Mutating a minibinder against a Weissella PemK/MazF family toxin

The target was a type II toxin-antitoxin system PemK/MazF family toxin from Weissella.

Target sequence: MNSDYVPEKGDIVLVDFSPSRGEEIAKRRPAVVLSTPGYYLTSGLVIVVPITHATNNRLRDTFIPFETDADVDGLINPFQVRSMSVKGRHIAYAGGQVDENTLNQVFQFLDFALDR

Starting binder sequence: GEEDEWDFMSPEDTKENIATFKAAYDFFKKILESGSGDPEELAEILKLLEALIVFVEELLEFLEEEE

A model of the two together, with the target as the first chain:
């Protein structure tokens, strides 16, 4: 009944991003939910952007910082926006949300990149 | 970072991502055509998915130019 998690905009979640290339442990990585509960309830899907600690990416200056109460840090990489199945990627709530200003910055980035 | 999924934006992974967005688009489009749900909300979802497909397709073009 209430054993199912319903993702909301701004939630920080853990996602199976593993490419399964002989990794010792399947990688679970944090991401930020961009889609609404209605989107998930209708489709079983979510739209997410990953949170990364990468320092070697030449696009990292465009990555977006955030604040959260969750025990998660890093930068949001909006270039890796993804559509994912909640069940297929074993998506689980990570205990917090990013701030609304950060969500607005992510949407503005996507809007700027698409709508000159 | 040749195998770091955060830093490695491979063309293969990007094509798969485009396919998943297109599948989501087709799913919501069929719901709209069936008359179920709120048509204004569905239209907004379809607009968002179209925009994201374009965004990821442009990323794919950028990645393929780096070959």
């Amino acid at each position: 009944m209430n054993s199912d998690y319903v993702p909301e905009k701004g939630d920080i979640v853990l996602v199976d991003f593993s490419p399964s290339r002989g990794e010792e442990i399947a990688k679970r990585r944090p991401a930020v939910v961009l889609s609404t509960p209605g989107y998930y309830l209708t489709s079983g899907l979510v739209i997410v952007v990953p949170i990364t600690h990468a320092t070697n990416n030449r696009l990292r200056d465009t990555f977006i910082p955030f604040e959260t109460d969750a025990d998660v840090d890093g930068l949001i990489n909006p270039f890796q926006v993804r559509s994912m199945s909640v069940k297929g990627r074993h998506i689980a709530y990570a205990g917090g949300q990013v701030d609304e200003n950060t969500l607005n910055q992510v949407f503005q980035f996507l809007d700027f990149a698409l709508d000159r | 970072g040749e195998e770091d999924e955060w830093d490695f934006m491979s063309p293969e992974d990007t094509k798969e991502n485009i396919a998943t967005f297109k599948a989501a688009y087709d799913f919501f489009k069929k719901i709209l055509e069936s008359g179920s749900g709120d048509p204004e909300e569905l239209a907004e979802i379809l607009k968002l998915l179209e925009a994201l497909i374009v965004f990821v397709e442009e990323l794919l073009e950028f990645l393929e130019e780096e070959e």

Every structure and every statement about binding below comes from computation rather than experiment.

The first step put isoleucine in place of Ala24, in the binder's first helix, where the alanine only grazed the target's Tyr39, Leu45 and Ser83. Predicted binding was improved, and the mutant became the baseline. Ile24 rested against Tyr39 and Leu45, so the larger hydrophobic side chain probably filled space that a methyl group had left open. The gain came despite the loss of a salt bridge between binder Asp13 and target Arg82.

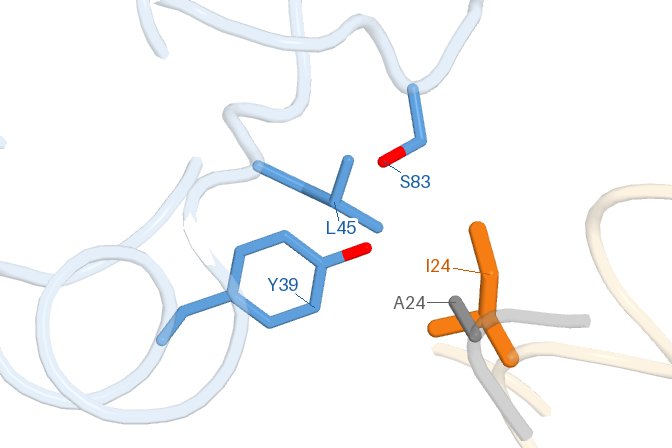
Isoleucine in place of Ala24 beside target Tyr39, Leu45 and Ser83, with the old side chain gray, the new one orange and the target's residues blue. Throughout, dashed lines are the polar contacts of just the one model drawn; a bond that most other predictions lack is treated as absent in the text.

Next came aspartate in place of Trp6, in the binder's N-terminal loop. The tryptophan had lain against the target's Phe17, Arg29, Pro50, Gln80 and Met84, with a backbone hydrogen bond to Asn77. Predicted binding was essentially unchanged, and the baseline stayed. Asp6 merely brushed target Ala54 and Asn56, while the backbone of binder Asp7 found a hydrogen bond to target Gln80. The loop could apparently rearrange and do without the ring.

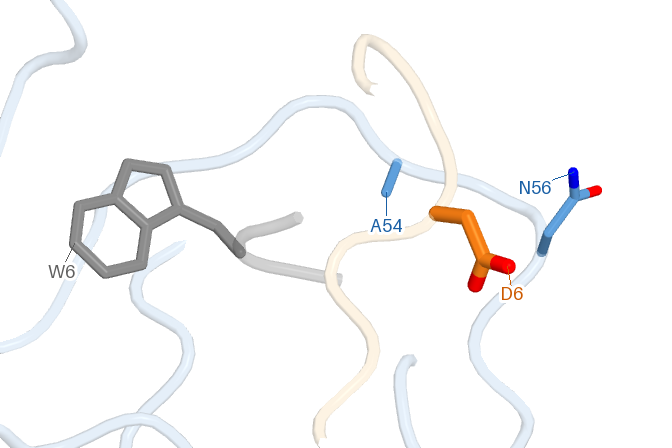
Aspartate in place of Trp6 near target Ala54 and Asn56, with the old binder laid onto the new pose.

The third step combined aspartate in place of Trp6 with glycine in place of Asp7, isoleucine in place of Leu52 and asparagine in place of Glu66. In the loop, Asp7 had touched the target's Thr52, Ala54 and Asn57. In the second helix, Leu52 had met target Ile47, Val81 and Leu110, and Glu66 had formed a salt bridge with Arg58. Predicted affinity rose, and all four mutations entered the baseline. Asp6 now paired with target Arg29, Gly7 made a backbone hydrogen bond to Gln80, Ile52 kept Ile47 and Val81, and Asn66 made a backbone hydrogen bond to Arg58. A flexible glycine may have helped the aspartate reach its partner, but no single mutation could be credited.

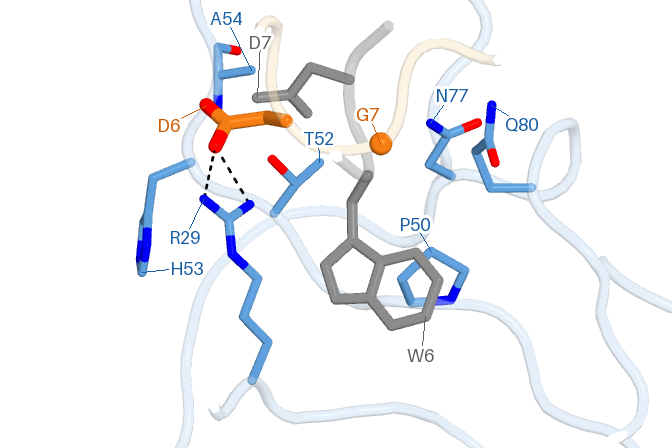
Aspartate in place of Trp6 and glycine in place of Asp7, with target residues including Arg29, Thr52, Ala54 and Gln80.

Tyrosine was then tried in place of Phe62, which leaned on the target's Leu59 from late in the binder's second helix. The mutation was predicted to be neutral and was not kept. Tyr62 made the same contact, suggesting that the ring did the work and the added hydroxyl mattered little.

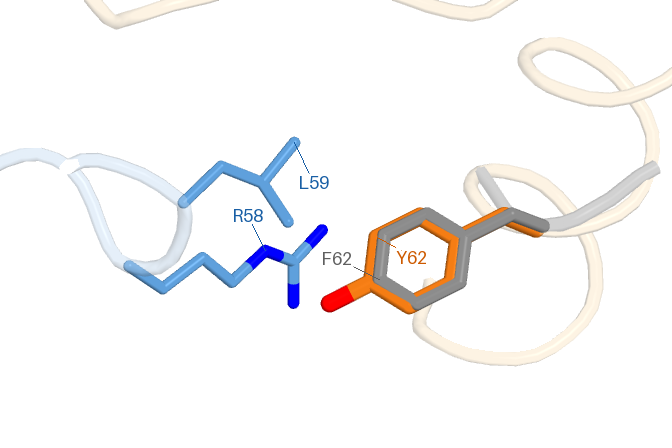
Tyrosine in place of Phe62, next to target Arg58 and Leu59.

Serine in place of Phe8 altered a binder loop residue that only skimmed the target's Asn57, Arg58 and Gln80. Predicted affinity held level, so the baseline stood. Ser8 had no lasting contact, and the salt bridge from binder Asp6 to target Arg29 disappeared. Neither that bridge nor the phenyl ring seemed to contribute much.

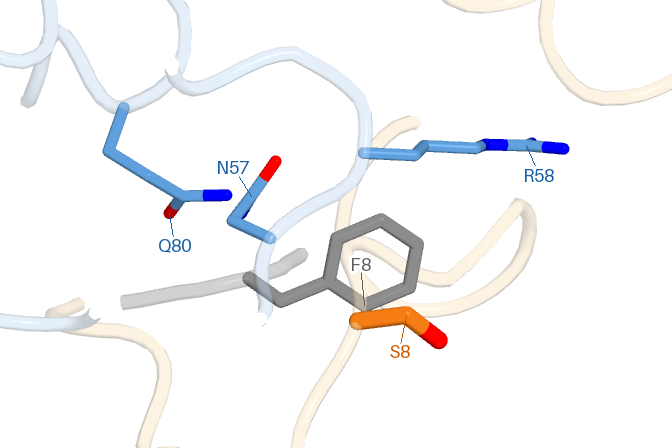
Serine in place of Phe8, with target Asn57, Arg58 and Gln80.

The sixth step introduced aspartate in place of Asn17, leucine in place of Phe21, tyrosine in place of Ile52 and leucine in place of Val54. Asn17 had hydrogen-bonded to the backbone of target Val81, and Phe21 had covered Ile47, Val81, Arg82 and Ser83. Ile52 had shared Ile47 and Val81, while Val54 touched Leu114. Predicted binding was sharply reduced, and the set was discarded. The variant could not be placed reliably on the target, so there were no new contacts to read. Shrinking one residue and enlarging another over the same hydrophobic patch may have spoiled the fit, and aspartate lacks asparagine's hydrogen bond donor, but these causes could not be separated.

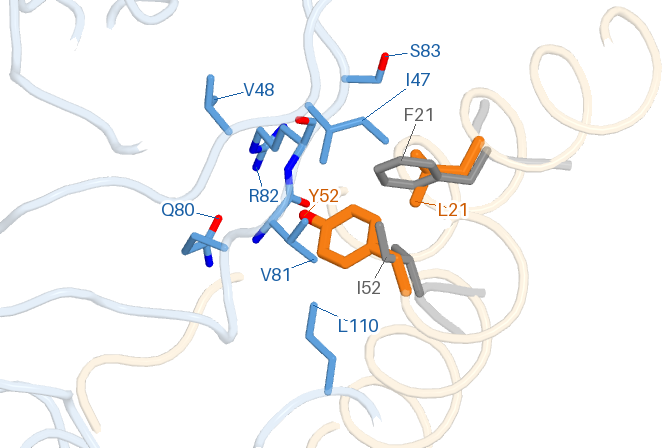
Tyrosine in place of Ile52 and leucine in place of Phe21, laid onto the earlier design's pose near target Ile47, Val81, Arg82 and Ser83.

Leucine in place of Val56 lengthened a side chain in the binder's second helix that scarcely reached target Val81. Predicted binding was unchanged, and valine was retained. Leu56 did settle against Val81, but a salt bridge between binder Glu44 and target Lys9 was lost, and the closer contact brought no net benefit.

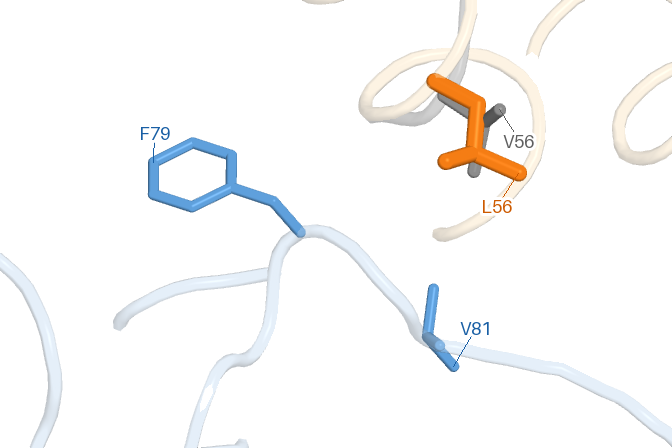
Leucine in place of Val56, beside target Phe79 and Val81.

The following step put tryptophan in place of Asp13, glutamine in place of Glu44, tryptophan in place of Ile45 and isoleucine in place of Ala51. Glu44 had paired with target Lys9, and Ile45 had sat against Tyr39. Asp13 had been only loosely near target Arg82, as had Ala51 near Leu110, Asp111 and Leu114. The combination was predicted to be strongly deleterious and was dropped. No trustworthy binding pose emerged. With three side chains enlarged at once, crowding was a plausible cause, though the removal of a charge may also have counted.

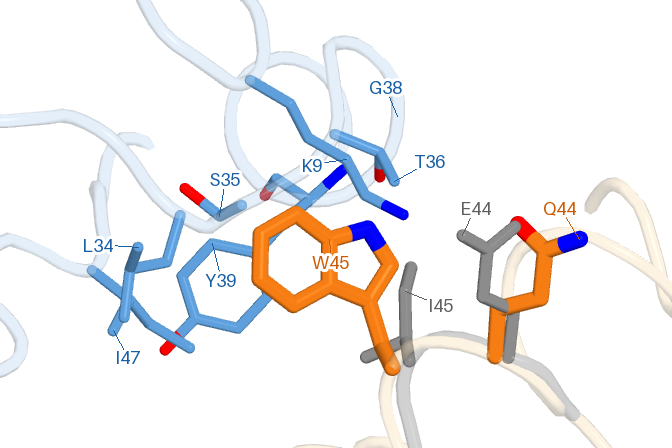
Tryptophan in place of Ile45 and glutamine in place of Glu44, laid onto the earlier design's pose near target Lys9, Gly38, Tyr39 and Ile47.

The ninth step brought glutamate in place of Asp6, proline in place of Glu41, alanine in place of Leu48 and valine in place of Phe55. Asp6 had paired with target Arg29, Glu41 had hydrogen-bonded to the backbone of Gly38, and Leu48 had touched Ile47 and Phe107. Phe55 had spread across target Pro78, Phe79, Val81, Phe109, Leu110 and Ala113. Predicted affinity fell, and the baseline was kept. Glu6 turned to target Thr52, Pro41 and Ala48 made no stable contact, and Val55 retained only Phe79, Phe109 and Leu110. Binder Phe27 and Leu49 also lost hold of target Thr42 and Tyr39, respectively. The second helix had probably loosened, though the blame could not be assigned to one mutation.

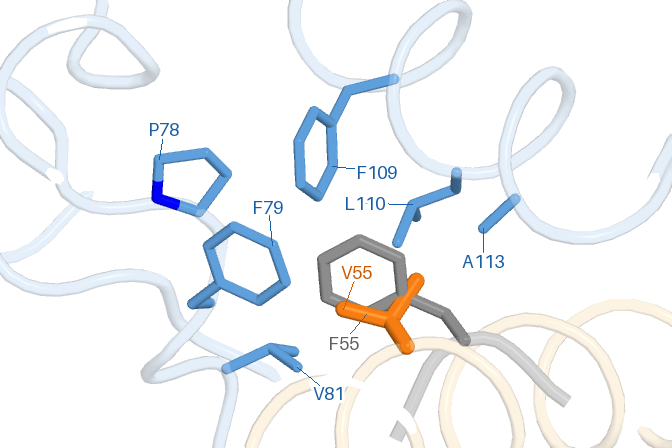
Valine in place of Phe55, among target Pro78, Phe79, Val81, Phe109, Leu110 and Ala113.

Glycine in place of Phe62 removed the binder ring that lay on target Leu59. Predicted binding was reduced, and the mutation was rejected. Gly62 no longer engaged the target, and the hydrogen bond from binder Asn66 to target Arg58 went too. Since tyrosine had been tolerated, the missing ring was the likely cause, perhaps compounded by glycine's tendency to weaken a helix.

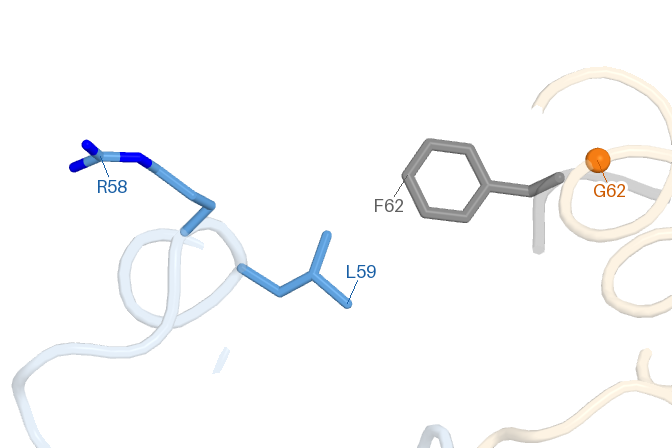
Glycine in place of Phe62, with target Arg58 and Leu59.

Tryptophan in place of Asp6 then restored the binder's original residue at the position that paired with target Arg29. This was predicted to be neutral, and aspartate stayed. Trp6 nestled among target Phe17, Ala31, Val48, Pro50, Arg82 and Met84, while binder Glu5 reached Arg29 and Thr52. The loop seemed to have two comparable arrangements, one built on charge and one on hydrophobic contact.

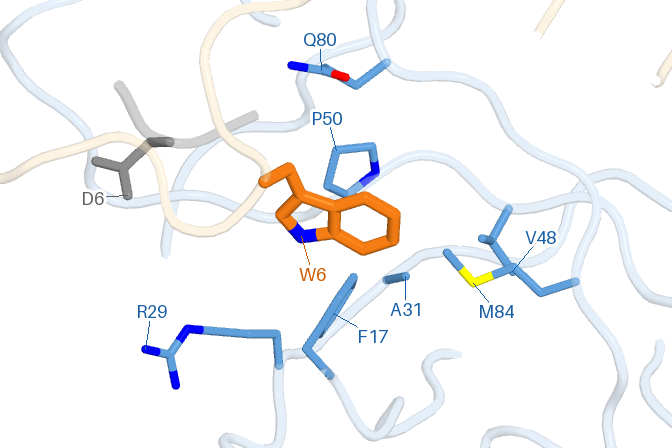
Tryptophan in place of Asp6 near target Phe17, Arg29, Pro50 and Met84, with the old binder laid onto the new pose.

The twelfth step used glutamate in place of Met9, leucine in place of Phe21, isoleucine in place of Glu44 and valine in place of Ile45. Met9 had rested on target Gln80 and Phe21 on Ile47 and the strand around Arg82, while Glu44 and Ile45 had engaged Lys9 and Tyr39, respectively. Predicted affinity fell steeply, and nothing was carried forward. The modelled complex was too uncertain to interpret. Leucine at binder position 21 and mutations at 44 and 45 had all appeared in earlier large losses, which cast suspicion on them without isolating any.

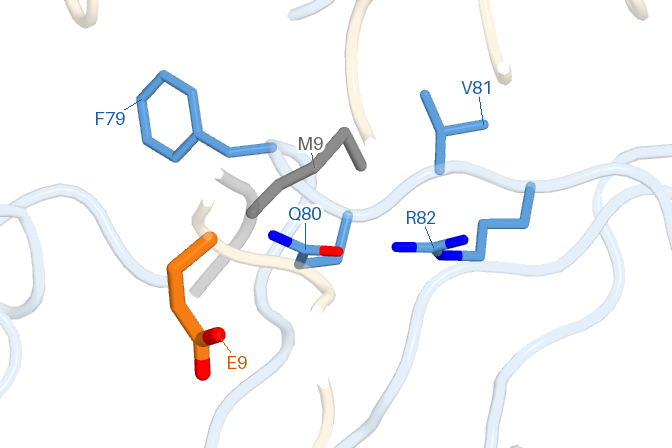
Glutamate in place of Met9, laid onto the earlier design's pose beside target Phe79, Gln80, Val81 and Arg82.

Another step put leucine in place of Glu3, valine in place of Ile45, phenylalanine in place of Leu49 and valine in place of Leu63. Ile45 and Leu49 had both pressed on target Tyr39, whereas Leu63 hardly met Arg58 and Glu3 had no regular partner. Predicted binding was greatly reduced, so the baseline remained. The binder shifted on the target. Phe49 reached Tyr39 and Ile47, but Val45 and Val63 made no stable contact and Leu3 only grazed Asn56. In the binder's first helix, Phe21, Ile24 and Phe27 lost target Ile47, Tyr39 and Thr42, respectively. Reshaping the side chains around Tyr39 may have displaced that helix.

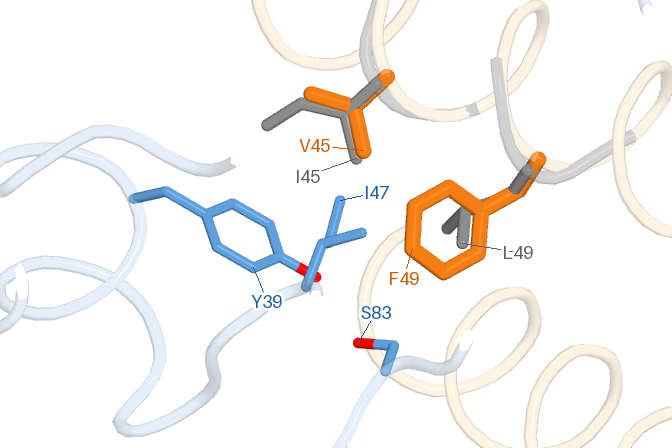
Phenylalanine in place of Leu49 and valine in place of Ile45 near target Tyr39, Ile47 and Ser83, with the old binder laid onto the new pose.

Lysine was next placed at the binder's Leu59, a second-helix residue that lay against target Phe79. This lone mutation was predicted to be strongly deleterious and was not adopted. Lys59 hydrogen-bonded to the backbone of Phe79, but binder Phe62 lost the target's own Leu59, and binder Asn66 lost Arg58. A charge in this hydrophobic spot probably unseated the end of the helix, at a cost the hydrogen bond could not repay.

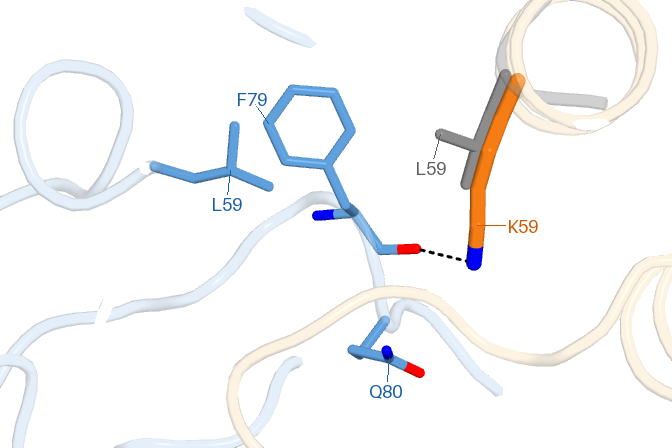
Lysine in place of the binder's Leu59, with target Leu59, Phe79 and Gln80.

Threonine in place of Gly7 added a side chain where the binder's backbone bonded to target Gln80. Predicted binding was unchanged, and glycine was kept. Thr7 preserved that bond and binder Phe8 gained target Leu59, while the links from binder Asp6 to Arg29 and Asn66 to Arg58 lapsed. The backbone bond evidently did not require glycine.

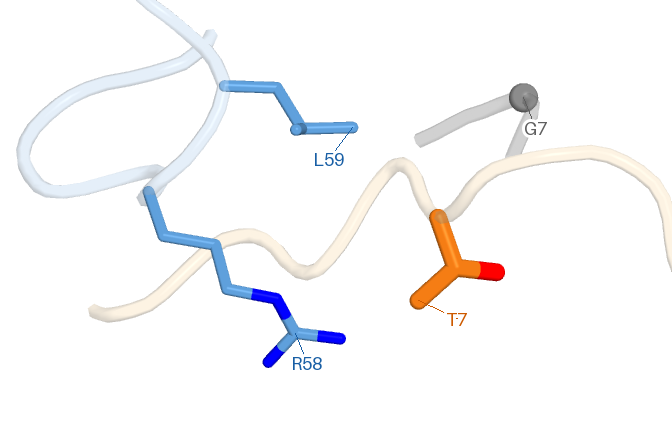
Threonine in place of Gly7, with target Arg58 and Leu59 and the old binder laid onto the new pose.

The sixteenth step combined asparagine in place of Asp4, serine in place of Phe8, glutamine in place of Glu50 and alanine in place of Glu65. Of these binder residues, only Phe8 had touched the target, and only lightly. The set was predicted to be neutral and was left aside. Ser8 just brushed target Gln80, the others remained out of contact, and binder Asp6 again let go of Arg29. These positions appeared to be peripheral.

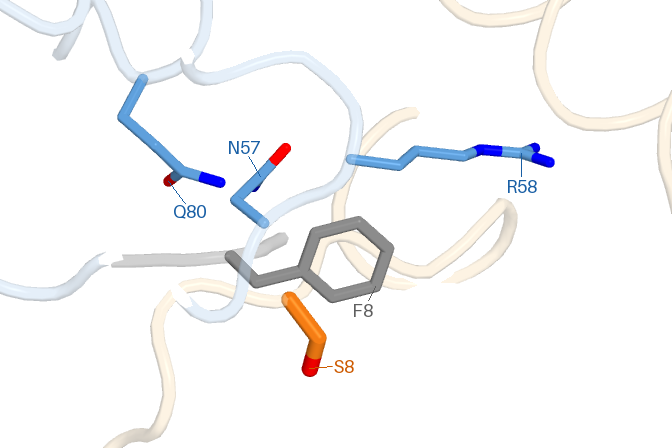
Serine in place of Phe8, near target Asn57, Arg58 and Gln80.

Glutamine in place of Phe62 offered a polar side chain where the binder's ring had met target Leu59. Predicted affinity fell, and phenylalanine stayed. Gln62 found no steady partner, and binder Leu59, Asn66 and Asp6 lost target Phe79, Arg58 and Arg29, respectively. Glutamine suits a helix well, so this strengthened the inference that position 62 needed a large hydrophobic surface.

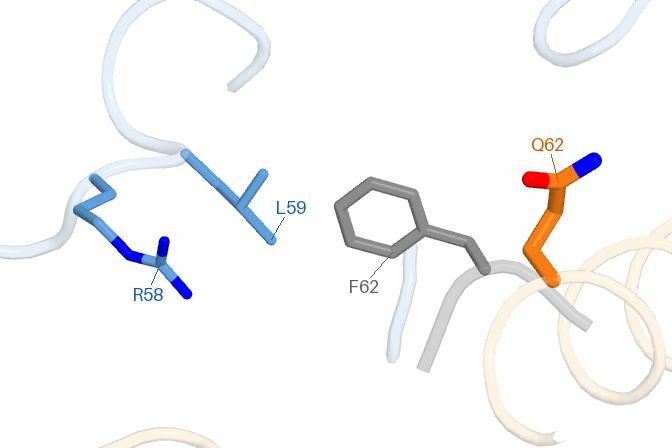
Glutamine in place of Phe62, beside target Arg58 and Leu59.

Valine in place of Phe55 was also tried alone, shrinking the binder residue that spanned the target's hydrophobic patch from Pro78 and Phe79 across to Ala113. Predicted binding was unchanged, and the baseline was retained. Val55 held target Phe79, Phe109 and Leu110, while binder Lys47 and Glu50 gained Leu114 and binder Ala51 gained Leu110, perhaps compensating. The loss in the ninth step therefore probably depended on the other mutations, alone or together with this one.

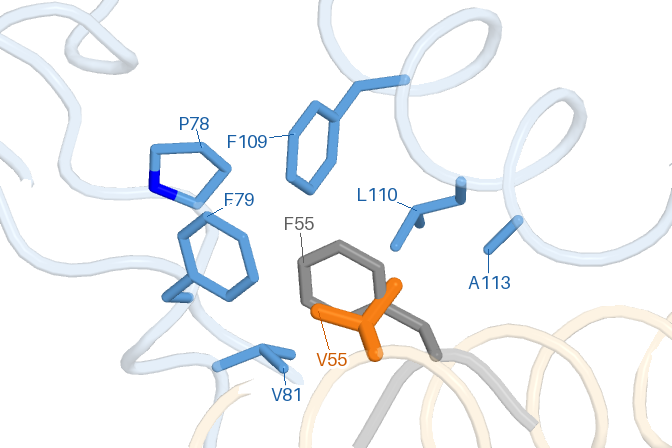
Valine in place of Phe55, with target Pro78, Phe79, Val81, Phe109, Leu110 and Ala113.

The best design was the baseline set at the third step, with aspartate in place of Trp6, glycine in place of Asp7, isoleucine in place of Ala24, isoleucine in place of Leu52 and asparagine in place of Glu66. Its predicted binding was greatly improved over the start, and its interface was modelled with confidence.

Final binder sequence: GEEDEDGFMSPEDTKENIATFKAIYDFFKKILESGSGDPEELAEILKLLEAIIVFVEELLEFLEENE

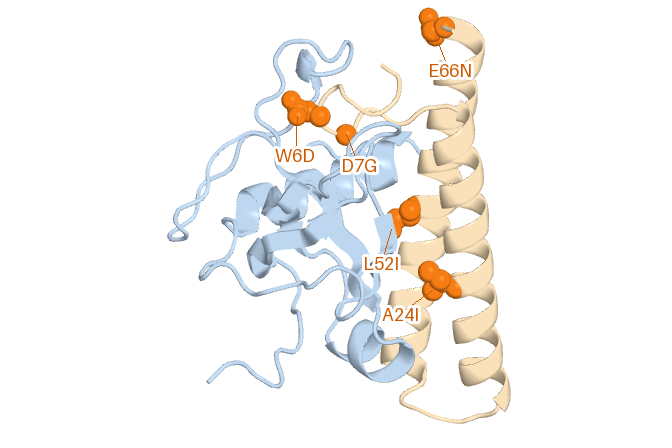
The whole final complex, with the target pale blue, the binder pale orange and the side chains that differ from the start as orange spheres.

Overall, the predictions favored a binder whose two helices laid well-fitted hydrophobic side chains on this target. The clearest preferences were isoleucine over alanine at position 24, against target Tyr39 and Leu45; leucine over lysine at 59, against target Phe79; and an aromatic ring at 62, against target Leu59. Binder Phe21, Leu48 and Ile52 gathered around target Ile47, and Phe27, Phe28, Ile45 and Leu49 covered the target helix bearing Tyr39 and Thr42. These looked worth preserving, as did the polar contacts of binder Asn17, Glu41 and Glu44, although none was tested singly. Binder position 55 accepted either phenylalanine or valine, and the N-terminal loop tolerated varied side chains at positions 6 to 8. The predictions argued against a charge at binder position 59, glycine or a polar amide at 62, and resizing several side chains at once around the target's Tyr39, Ile47 and Val81.